User: Here are the two chains. What am I looking at?
Target, a VOC family protein from a Nitrososphaerota archaeon: MVTKTIVHFEIPANEVERLSGFYRTVFGWKFEKAKMPGFDYWLISTGPRGKSVGGGMYKKMGPNDGARNFIGVEEIDSAIETFKKAGGTEVVGKQEVPGQGWSFIGADPEGNVIALWEQMKPARRAGRRRKSKRR
Starting binder, a 71-residue minibinder: MRKFFKNYTEEEFKELLKENPEIVISWLFFLIAYVLEEYEEGNMTEEELEEFLKDFEEFMKEVKEILKKLQ

Modelled complex:
């Protein structure tokens, strides 16, 4: 995950079929309906894995539901502190997602909602070592 | 008990969901997108994904029930 960049985006839509068609036509984006129980959600691929930012699209849940960005951070606590000192406000305080990471959802000084995400650093994968790591 | 929003009491979570349903649901959508990507990248076993989805499905049932009662 590249920190201090957008790592995920959400586009709510009144008409998912029509709006996804727009993005497919204009940019060649790919849409795949997620295998998720209970809610309809479409995963968005904007380019090659690892070299592009992906997102999602879902049916708009109200007139004020709008596009949102999720920004990766290295250390959620220091990011929250900086966010608030710069004039941001809290909407949903720090949350741990067990085994996955930590999130914070706030609003910028003009009320736009954004999310911060710290990915939990997993243990090094078994059997994978770089020969030059011993520096 | 639920595995998400553990630092909120049931009443605090119901109030959060009442006031900010789109934010909570969008956050849940992000979690699914994130976890599926981690699985595709080989950072999760199939068993770990299944366990996450089980916990997630149980939580989604709770969220739906709360939203239904708030109508």
């Amino acid at each position: 995950m590249v920190t201090k960049t957008i790592v995920h985006f959400e586009i709510p839509a009144n008409e998912v079929e029509r709006l996804s068609g727009f993005y497919r036509t204009v940019f060649g984006w790919k849409f795949e309906k997620a295998k998720m129980p209970g809610f309809d959600y479409w995963l968005i691929s904007t380019g090659p894995r690892g070299k592009s930012v992906g997102g999602g699209m879902y049916k708009k849940m109200g007139p004020n539901d709008g596009a949102r960005n999720f920004i990766g951070v290295e250390e959620i606590d220091s990011a929250i502190e900086t966010f608030k000192k710069a004039g941001g406000t809290e909407v949903v305080g720090k949350q741990e997602v067990p085994g996955q990471g930590w999130s914070f959802i706030g609003a910028d000084p003009e009320g736009n909602v954004i999310a911060l995400w710290e990915q939990m650093k997993p243990a090094r994968r078994a059997g994978r070592r770089r020969k030059s790591k011993r520096r | 008990m639920r595995k998400f929003f553990k630092n909120y009491t049931e009443e605090e979570f119901k109030e959060l969901l009442k006031e900010n349903p789109e934010i909570v649901i969008s956050w849940l959508f992000f979690l699914i997108a994130y976890v599926l990507e981690e699985y595709e990248e080989g950072n999760m076993t199939e068993e770990e994904l299944e366990e996450f989805l089980k916990d997630f499905e149980e939580f989604m049932k709770e969220v739906k029930e709360i939203l239904k009662k708030l109508q």
Which part of the target does the binder use?

Expert: Mostly a strand-rich face. The binder's helix 2 does most of the work. Its F30 sits among the target's H8, F70 and W117, and its W27, L31 and Y34 continue along V97, W117, Q100 and Q119. Binder residues I25 and F29 reach the target's loop residues M36, F39 and Y41, where helix 3 also lands. At the edge, the binder's E37 forms a salt bridge with the target's R49. The N-terminal loop adds F5, N7 and Y8 around the target's V92, K94 and Q95. Both the structures and the effect of each sequence change are inferred by computer prediction; none of it is measured.

User: Start in helix 3. Describe the change in predicted affinity resulting from M60H.

Expert: Predicted affinity holds steady, so the starting design remains the current lead. M60 packs against the target's F39, and H60 does the same. Histidine is more polar but still offers a flat ring, which may be why the contact survives. Elsewhere, the binder's S26 gains a hydrogen bond to the target's R68, while W27 loses its packing on S103 and E57 its packing on P37.

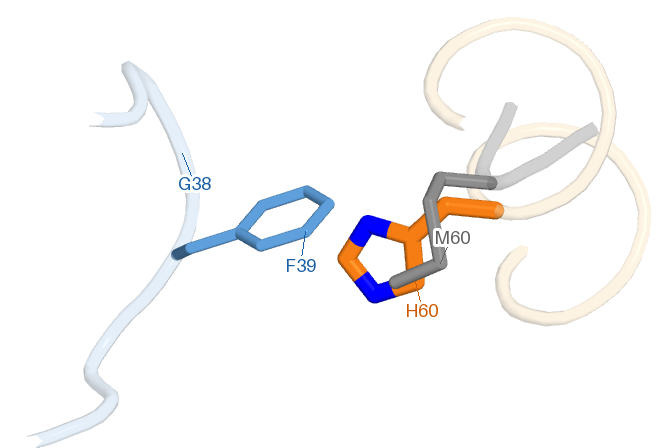
M60H in close-up, with the old side chain in gray, the new one in orange, and target residues G38 and F39 in blue. These views use one predicted model apiece and draw its polar contacts as dashes; the text counts only contacts that most of the models share.

User: Now the charged edge of helix 2. Does E37T strengthen how the binder holds onto the target?

Expert: No, predicted binding stays roughly where it was, and the current lead is unchanged. E37 pairs its negative charge with the target's positive R49. T37 has no charge to offer and makes no lasting contact with the target. The binder's S26 gains a hydrogen bond to R68 and I32 packs on Y41, which may offset the loss. The salt bridge seems to contribute little on its own.

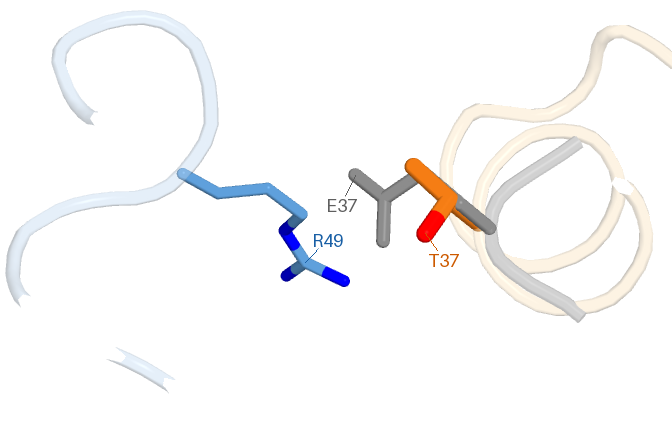
E37T beside the target's R49.

User: Next, the middle of helix 2. Does F30D reduce the binder's affinity for the target?

Expert: Yes, the model predicts a very large reduction, and the mutation is not kept. F30 fills a spot lined by the target's H8, F70 and W117. With D30, the model can no longer place the binder with any confidence, so there are no new contacts to interpret. The likely reason is that a small, negatively charged side chain is a poor substitute for a large nonpolar ring between aromatic neighbors.

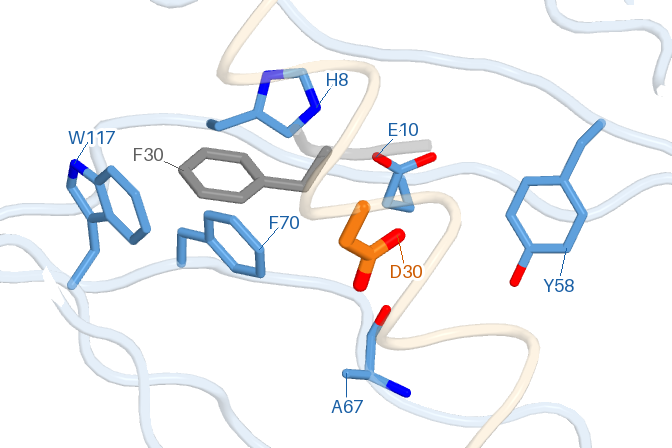
F30D, with target residues H8, E10, Y58, A67, F70 and W117.

User: Back to the far end of helix 2. Does E41Q lose or gain affinity relative to the current lead?

Expert: Neither, according to the prediction, and the lead stays as it was. E41 only grazes the target's R49, and Q41 only grazes R49 and G50. Removing a charge that was hardly engaged should cost little. The binder's S26 picks up a hydrogen bond to R68 and its E38 a salt bridge with R125, yet neither shifts the overall result.

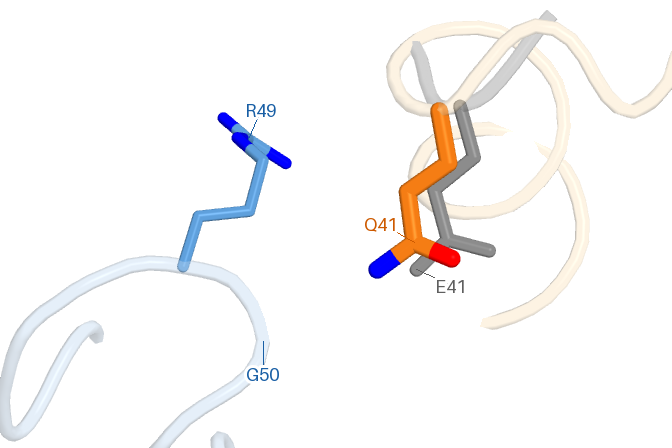
E41Q near target residues R49 and G50.

User: Hypothetically, would F30V make this binder worse at binding the target or better?

Expert: Much worse, by prediction, so F30 stays in the lead. Valine is nonpolar, as phenylalanine is, but it is smaller and has no ring. Again the model loses confidence in where the binder sits, and the contacts with the target's H8, F70 and W117 can't be counted on. Together with F30D, this suggests that being nonpolar is not enough here; size or aromaticity seems to matter too.

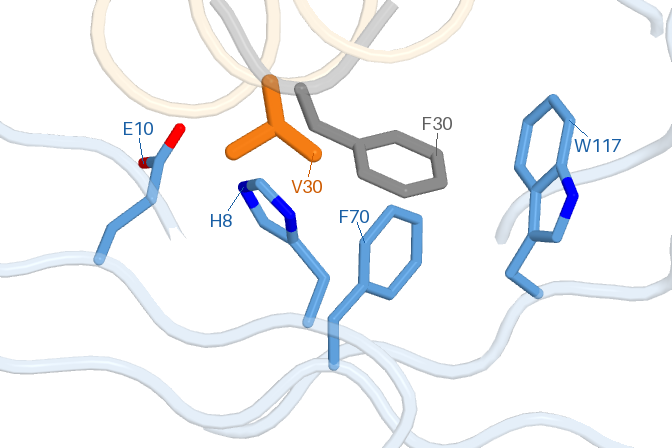
F30V, with target residues H8, E10, F70 and W117.

User: I23 is also nonpolar. How's binding affected by I23V?

Expert: It isn't, really, as far as the prediction shows, and the lead doesn't change. I23, near the start of helix 2, packs on the target's V91, I105 and V113. V23 touches the same three residues. The two side chains differ by a single carbon and are both nonpolar, so a near-neutral swap is easy to accept.

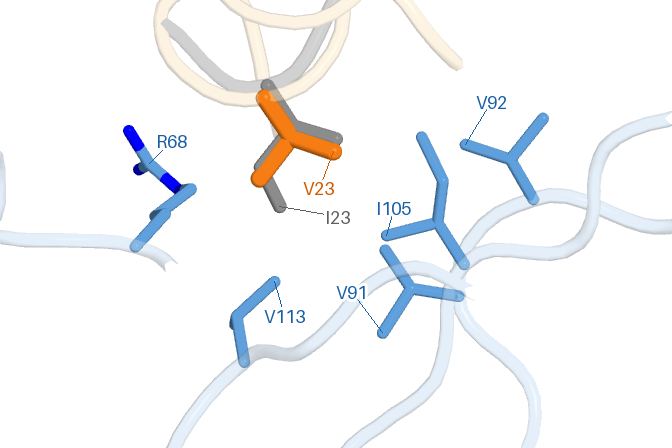
I23V, with target residues R68, V91, V92, I105 and V113.

User: Describe the change in predicted affinity resulting from A33V.

Expert: Predicted affinity falls, plainly, and A33 is retained. A33 lies in helix 2 and only just reaches the target's H8, Y41 and L43, whereas V33 packs on all three. The binder's S26 also gains hydrogen bonds to E10 and R68. Against that, its L31 loses W117 and its E37 loses the salt bridge with R49. One inference is that the extra bulk disturbs a close fit, so added local contact doesn't pay off.

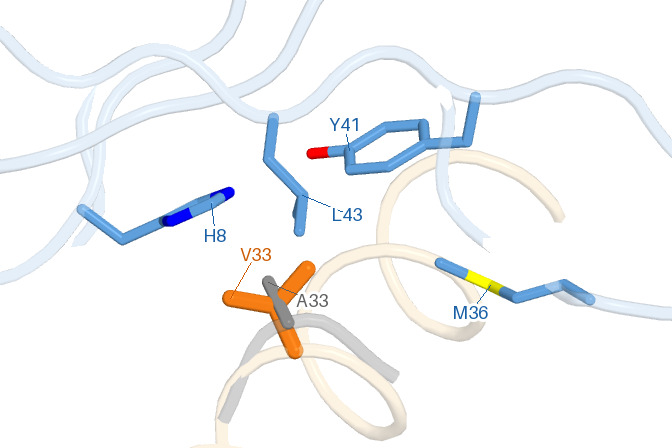
A33V, with target residues H8, M36, Y41 and L43.

User: Further along helix 2, does E38S strengthen how the binder holds onto the target?

Expert: No, predicted binding is about the same, so the current lead stands. E38 hydrogen-bonds to the target's Q119. The shorter S38 has no steady contact there, and the neighboring binder residue Y34 loses its own hydrogen bond to Q119 as well. Since the prediction hardly moves, these polar links look dispensable, perhaps because the nonpolar packing carries more of the load.

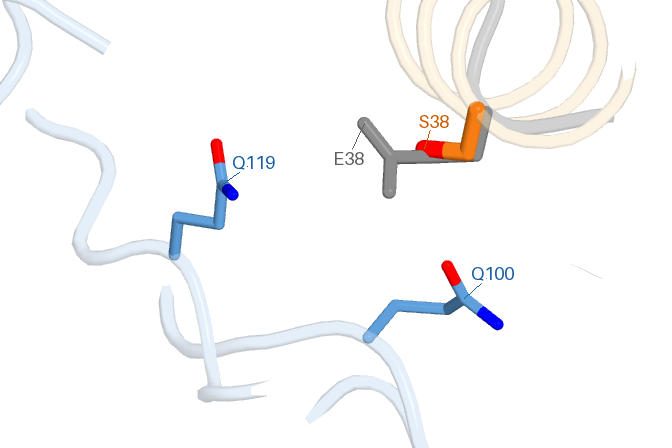
E38S, with target residues Q100 and Q119.

User: Return to position 33. Does A33P reduce the binder's affinity for the target?

Expert: Yes, the predicted drop is large, and the mutation is dropped. P33 packs on the target's H8 and L43, and new hydrogen bonds appear from the binder's S26 to E10 and R68, and from Y34 to the backbone of Q100. The binder's F29 loses Y58. Those gains don't rescue it. Proline generally disrupts the middle of a helix, and this position lies within the helix that carries most of the interface, so that is the probable cause.

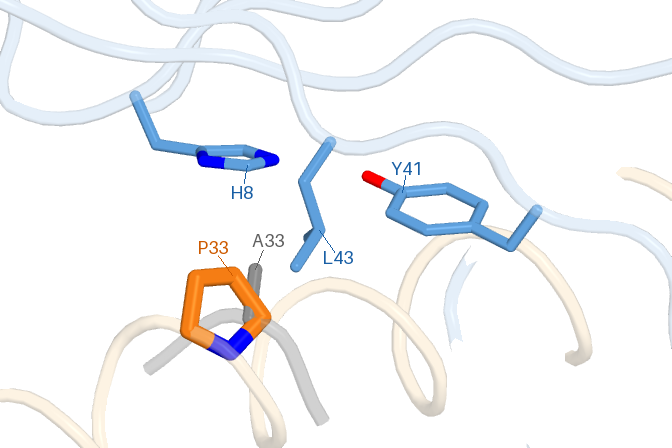
A33P, with target residues H8, Y41 and L43.

User: Earlier in the same helix, does I25V lose or gain affinity relative to the current lead?

Expert: It gains affinity in the prediction, by a clear margin, and becomes the current lead. I25 packs on the target's F39 and M61, and V25 keeps both contacts. The one listed gain is the binder's I32 packing on Y41. A slightly smaller nonpolar side chain may simply fit better beside F39 and M61, but the contacts alone don't prove it.

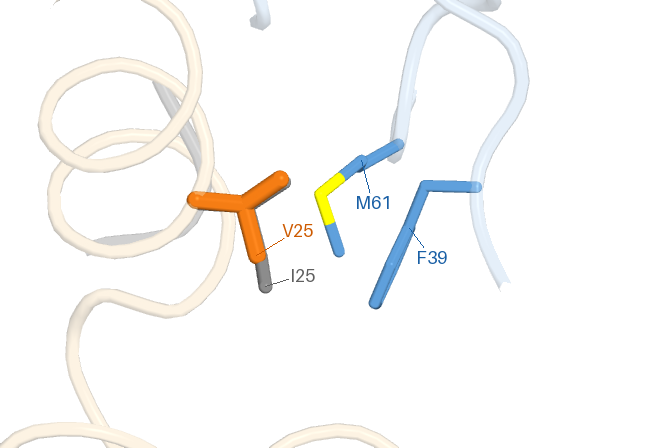
I25V, with target residues F39 and M61.

User: With V25 in place, try position 30 again. Hypothetically, would F30H make this binder worse at binding the target or better?

Expert: Worse, the model predicts, though the pose is not lost as it was with aspartate or valine. The lead keeps F30. H30 still packs on the target's H8, F70 and W117, and its backbone hydrogen-bonds to E10. The binder's I32 loses Y41. Histidine has a ring, but a smaller and more polar one, which probably suits this aromatic setting less well than phenylalanine.

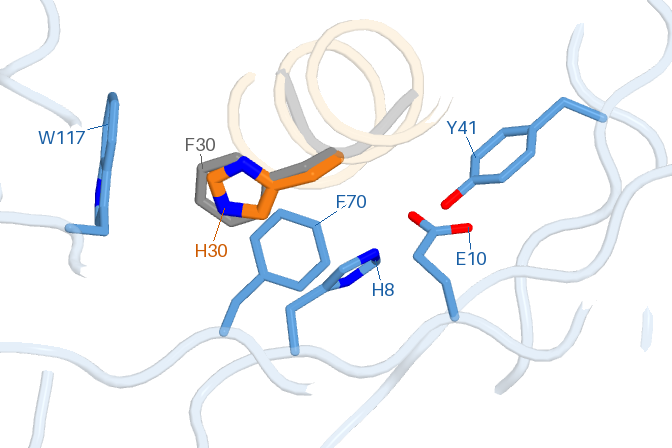
F30H, with target residues H8, E10, Y41, F70 and W117.

User: How's binding affected by E37R, which reverses the charge facing R49?

Expert: It isn't, really, in the prediction, and the lead carries on unchanged. The salt bridge with the target's R49 goes, as expected when two positive charges would face each other. R37 instead hydrogen-bonds to H8 and to the backbone of G55, and packs on G54. The binder's E48 also gains a salt bridge with R128. Arginine's long side chain seems able to find other partners, so the exchange comes out even.

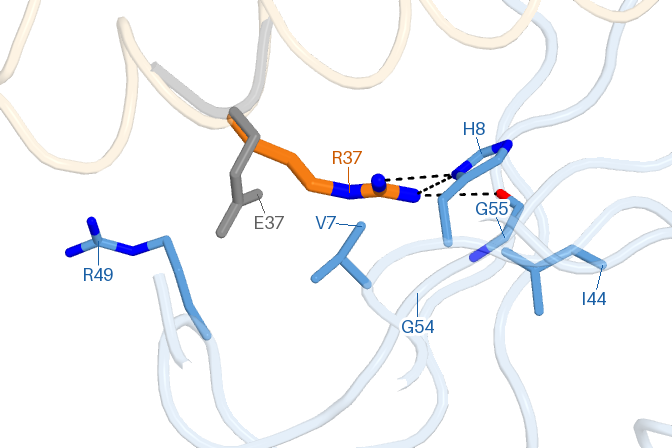
E37R, with target residues V7, H8, I44, R49, G54 and G55.

User: Now the N-terminal loop. Describe the change in predicted affinity resulting from K3M.

Expert: Predicted affinity holds steady, and the lead keeps K3. K3 only brushes the target's E96 and P98, while M3 packs on P98. A nonpolar side chain is a natural neighbor for proline, but this contact is apparently too small or too peripheral to matter.

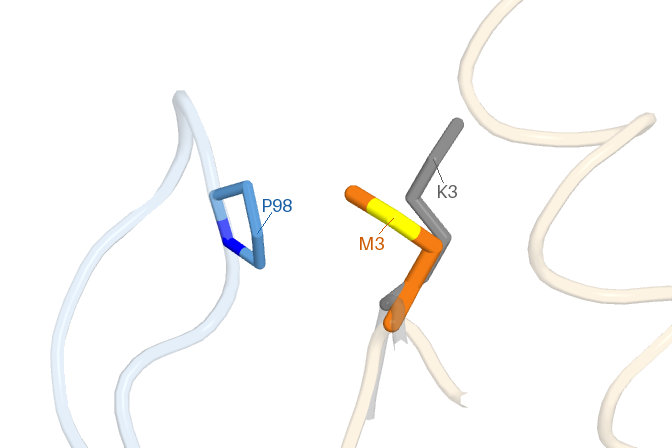
K3M beside the target's P98.

User: Back in helix 2, does F29G strengthen how the binder holds onto the target?

Expert: Yes, predicted binding gets clearly stronger, and F29G joins I25V in the current lead. That is surprising from the contacts. F29 packs on the target's M36, F39, Y41 and Y58, while G29, with no side chain, just grazes F39 and Y41. Around it, the binder's F4 gains P98, P21 gains M61 and V25 gains Y58. V25 loses F39, S26 loses Y58, and E22 loses a backbone hydrogen bond to R68. Relief of crowding is possible, but the contacts don't settle it.

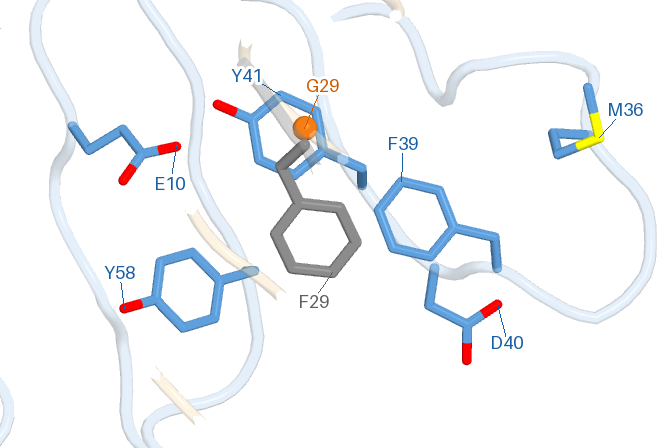
F29G, with target residues E10, M36, F39, D40, Y41 and Y58.

User: At the start of helix 2, does E22K reduce the binder's affinity for the target?

Expert: Yes, the predicted affinity falls, so the lead keeps E22. The local contacts don't explain it: both E22 and K22 pack on the target's M61 and D65, and a positive charge near D65 might have been expected to help. Farther away, the binder's L53 loses M36 and K64 loses its hydrogen bond to the backbone of G38. The salt bridge with R49 passes from E37 to E40.

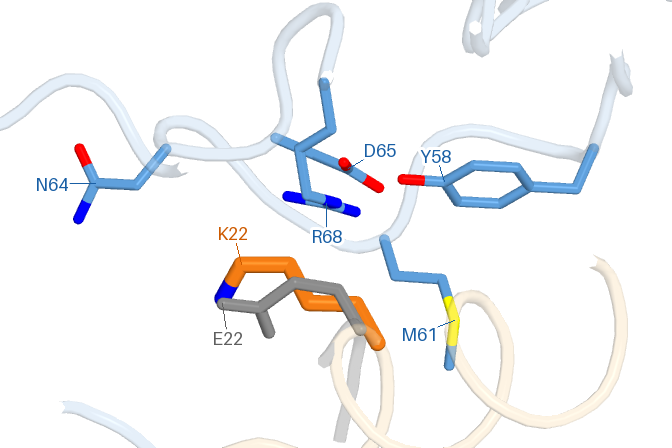
E22K, with target residues Y58, M61, N64, D65 and R68.

User: Does I23V lose or gain affinity relative to the current lead, now that positions 25 and 29 have changed?

Expert: Neither, by prediction, just as on the starting design, and I23 remains. In this lead I23 packs on the target's I105 alone, and V23 packs on V91 and I105. Both side chains are nonpolar and close in size, so this strand surface appears to accept either.

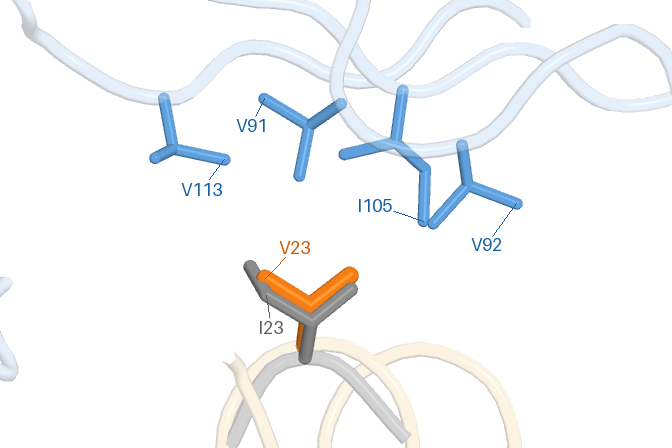
I23V on the newer lead, with target residues V91, V92, I105 and V113.

User: In helix 3, would F52A hypothetically make this binder worse at binding the target or better?

Expert: Better, the model predicts, by a clear margin, and A52 enters the current lead. F52 packs on the target's Q100, and A52 barely reaches it. The binder's F5 gains a backbone hydrogen bond to Q95, Y8 trades Q95 for V92, and V25 regains F39, while F56 loses M36 and F39. A large nonpolar ring against a polar glutamine may have been a poor match, though the mixed changes elsewhere leave that uncertain.

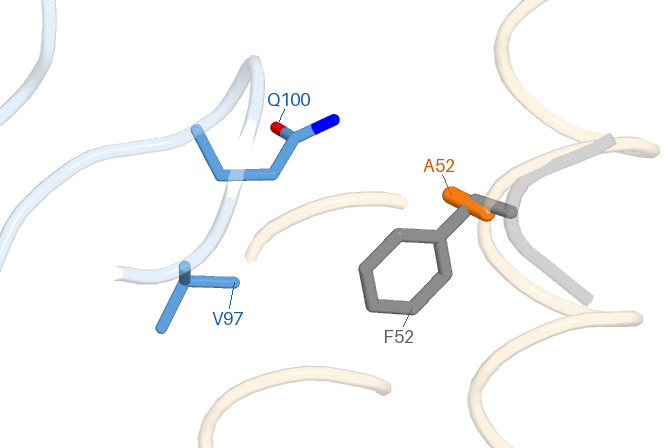
F52A, with target residues V97 and Q100.

User: Near the end of helix 3, how's binding affected by K64M?

Expert: Hardly at all, according to the prediction, and the lead keeps K64. K64 hydrogen-bonds to the backbone of the target's G38. M64 can't replace that bond with its nonpolar side chain and makes no steady contact. The binder's E22 also loses M61, and S26 loses R68. With so little predicted effect, the lysine's bond seems to be a minor one.

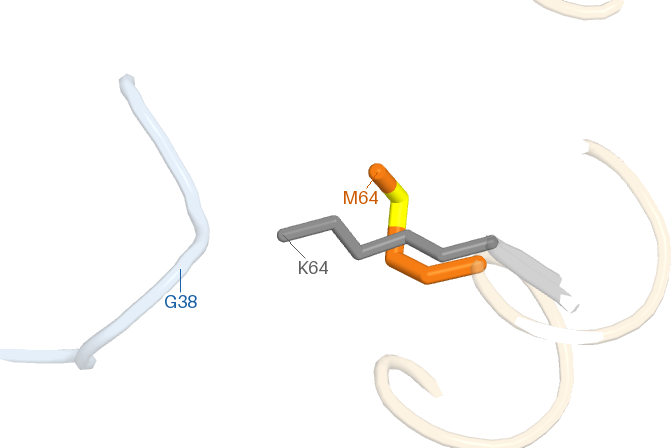
K64M beside the target's G38.

User: One more nonpolar trim in helix 2. Describe the change in predicted affinity resulting from I32V.

Expert: Predicted affinity holds steady, and the lead keeps I32. I32 packs on the target's M36 and F39; V32 keeps M36 only. The binder's F56 gains packing on M36, which may make up for the lost contact. Either nonpolar side chain appears acceptable here.

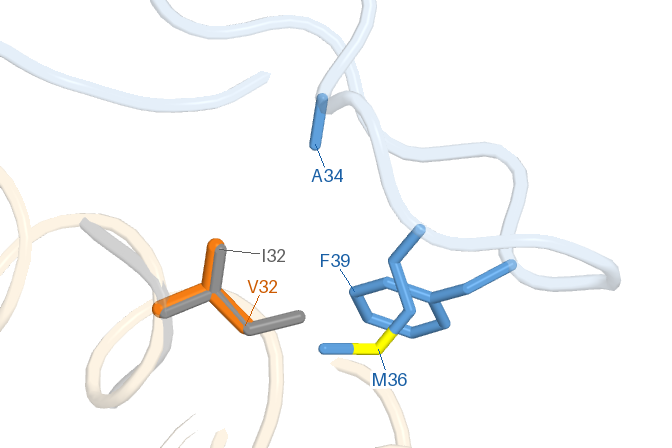
I32V, with target residues A34, M36 and F39.

User: So which design comes out best, and how does it compare with the start?

Expert: The best is the lead carrying I25V, F29G and F52A, predicted to bind far better than the starting design, with a confidently modelled interface. Whether it binds in reality is unknown.
Best design: MRKFFKNYTEEEFKELLKENPEIVVSWLGFLIAYVLEEYEEGNMTEEELEEALKDFEEFMKEVKEILKKLQ

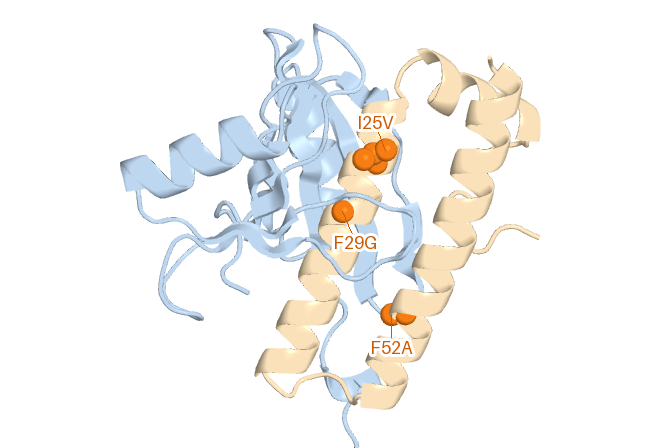
The whole complex, with the target in pale blue, the binder in pale orange, and the side chains that differ from the start as orange spheres.

User: What does this target want from a binder, then?

Expert: The predictions favor a helix laid across the strand face, with a large, nonpolar aromatic side chain at its center. Position 30 is the clearest case: phenylalanine fits among the target's H8, F70 and W117, histidine is worse, and valine or aspartate is far worse. Around it, the modelled interface relies on the binder's W27 and L31 against V97, with L31 and Y34 also meeting W117. Those three were never varied, so their importance is inferred from contacts only.

Position 33 favors a small residue that suits a helix. Alanine does better than valine, and proline is the one to avoid. Less bulk is also favored at 25, 29 and 52, where valine, glycine and alanine improve the prediction. Only one replacement was tried at each, so this is no general rule for trimming. At 23 and 32, isoleucine and valine perform alike.

At the polar edge, the predictions are forgiving. Changes at 37, 38, 41 and 64 barely matter, even when a salt bridge or hydrogen bond disappears. Position 22 is the exception, where glutamate is favored over lysine for reasons the contacts don't show. The broader lesson is to protect the aromatic center and the helix that carries it first, and not to judge a mutation by how many contacts it adds: A33V and A33P both add some and are predicted to bind worse, while F29G gives up several and is predicted to bind better.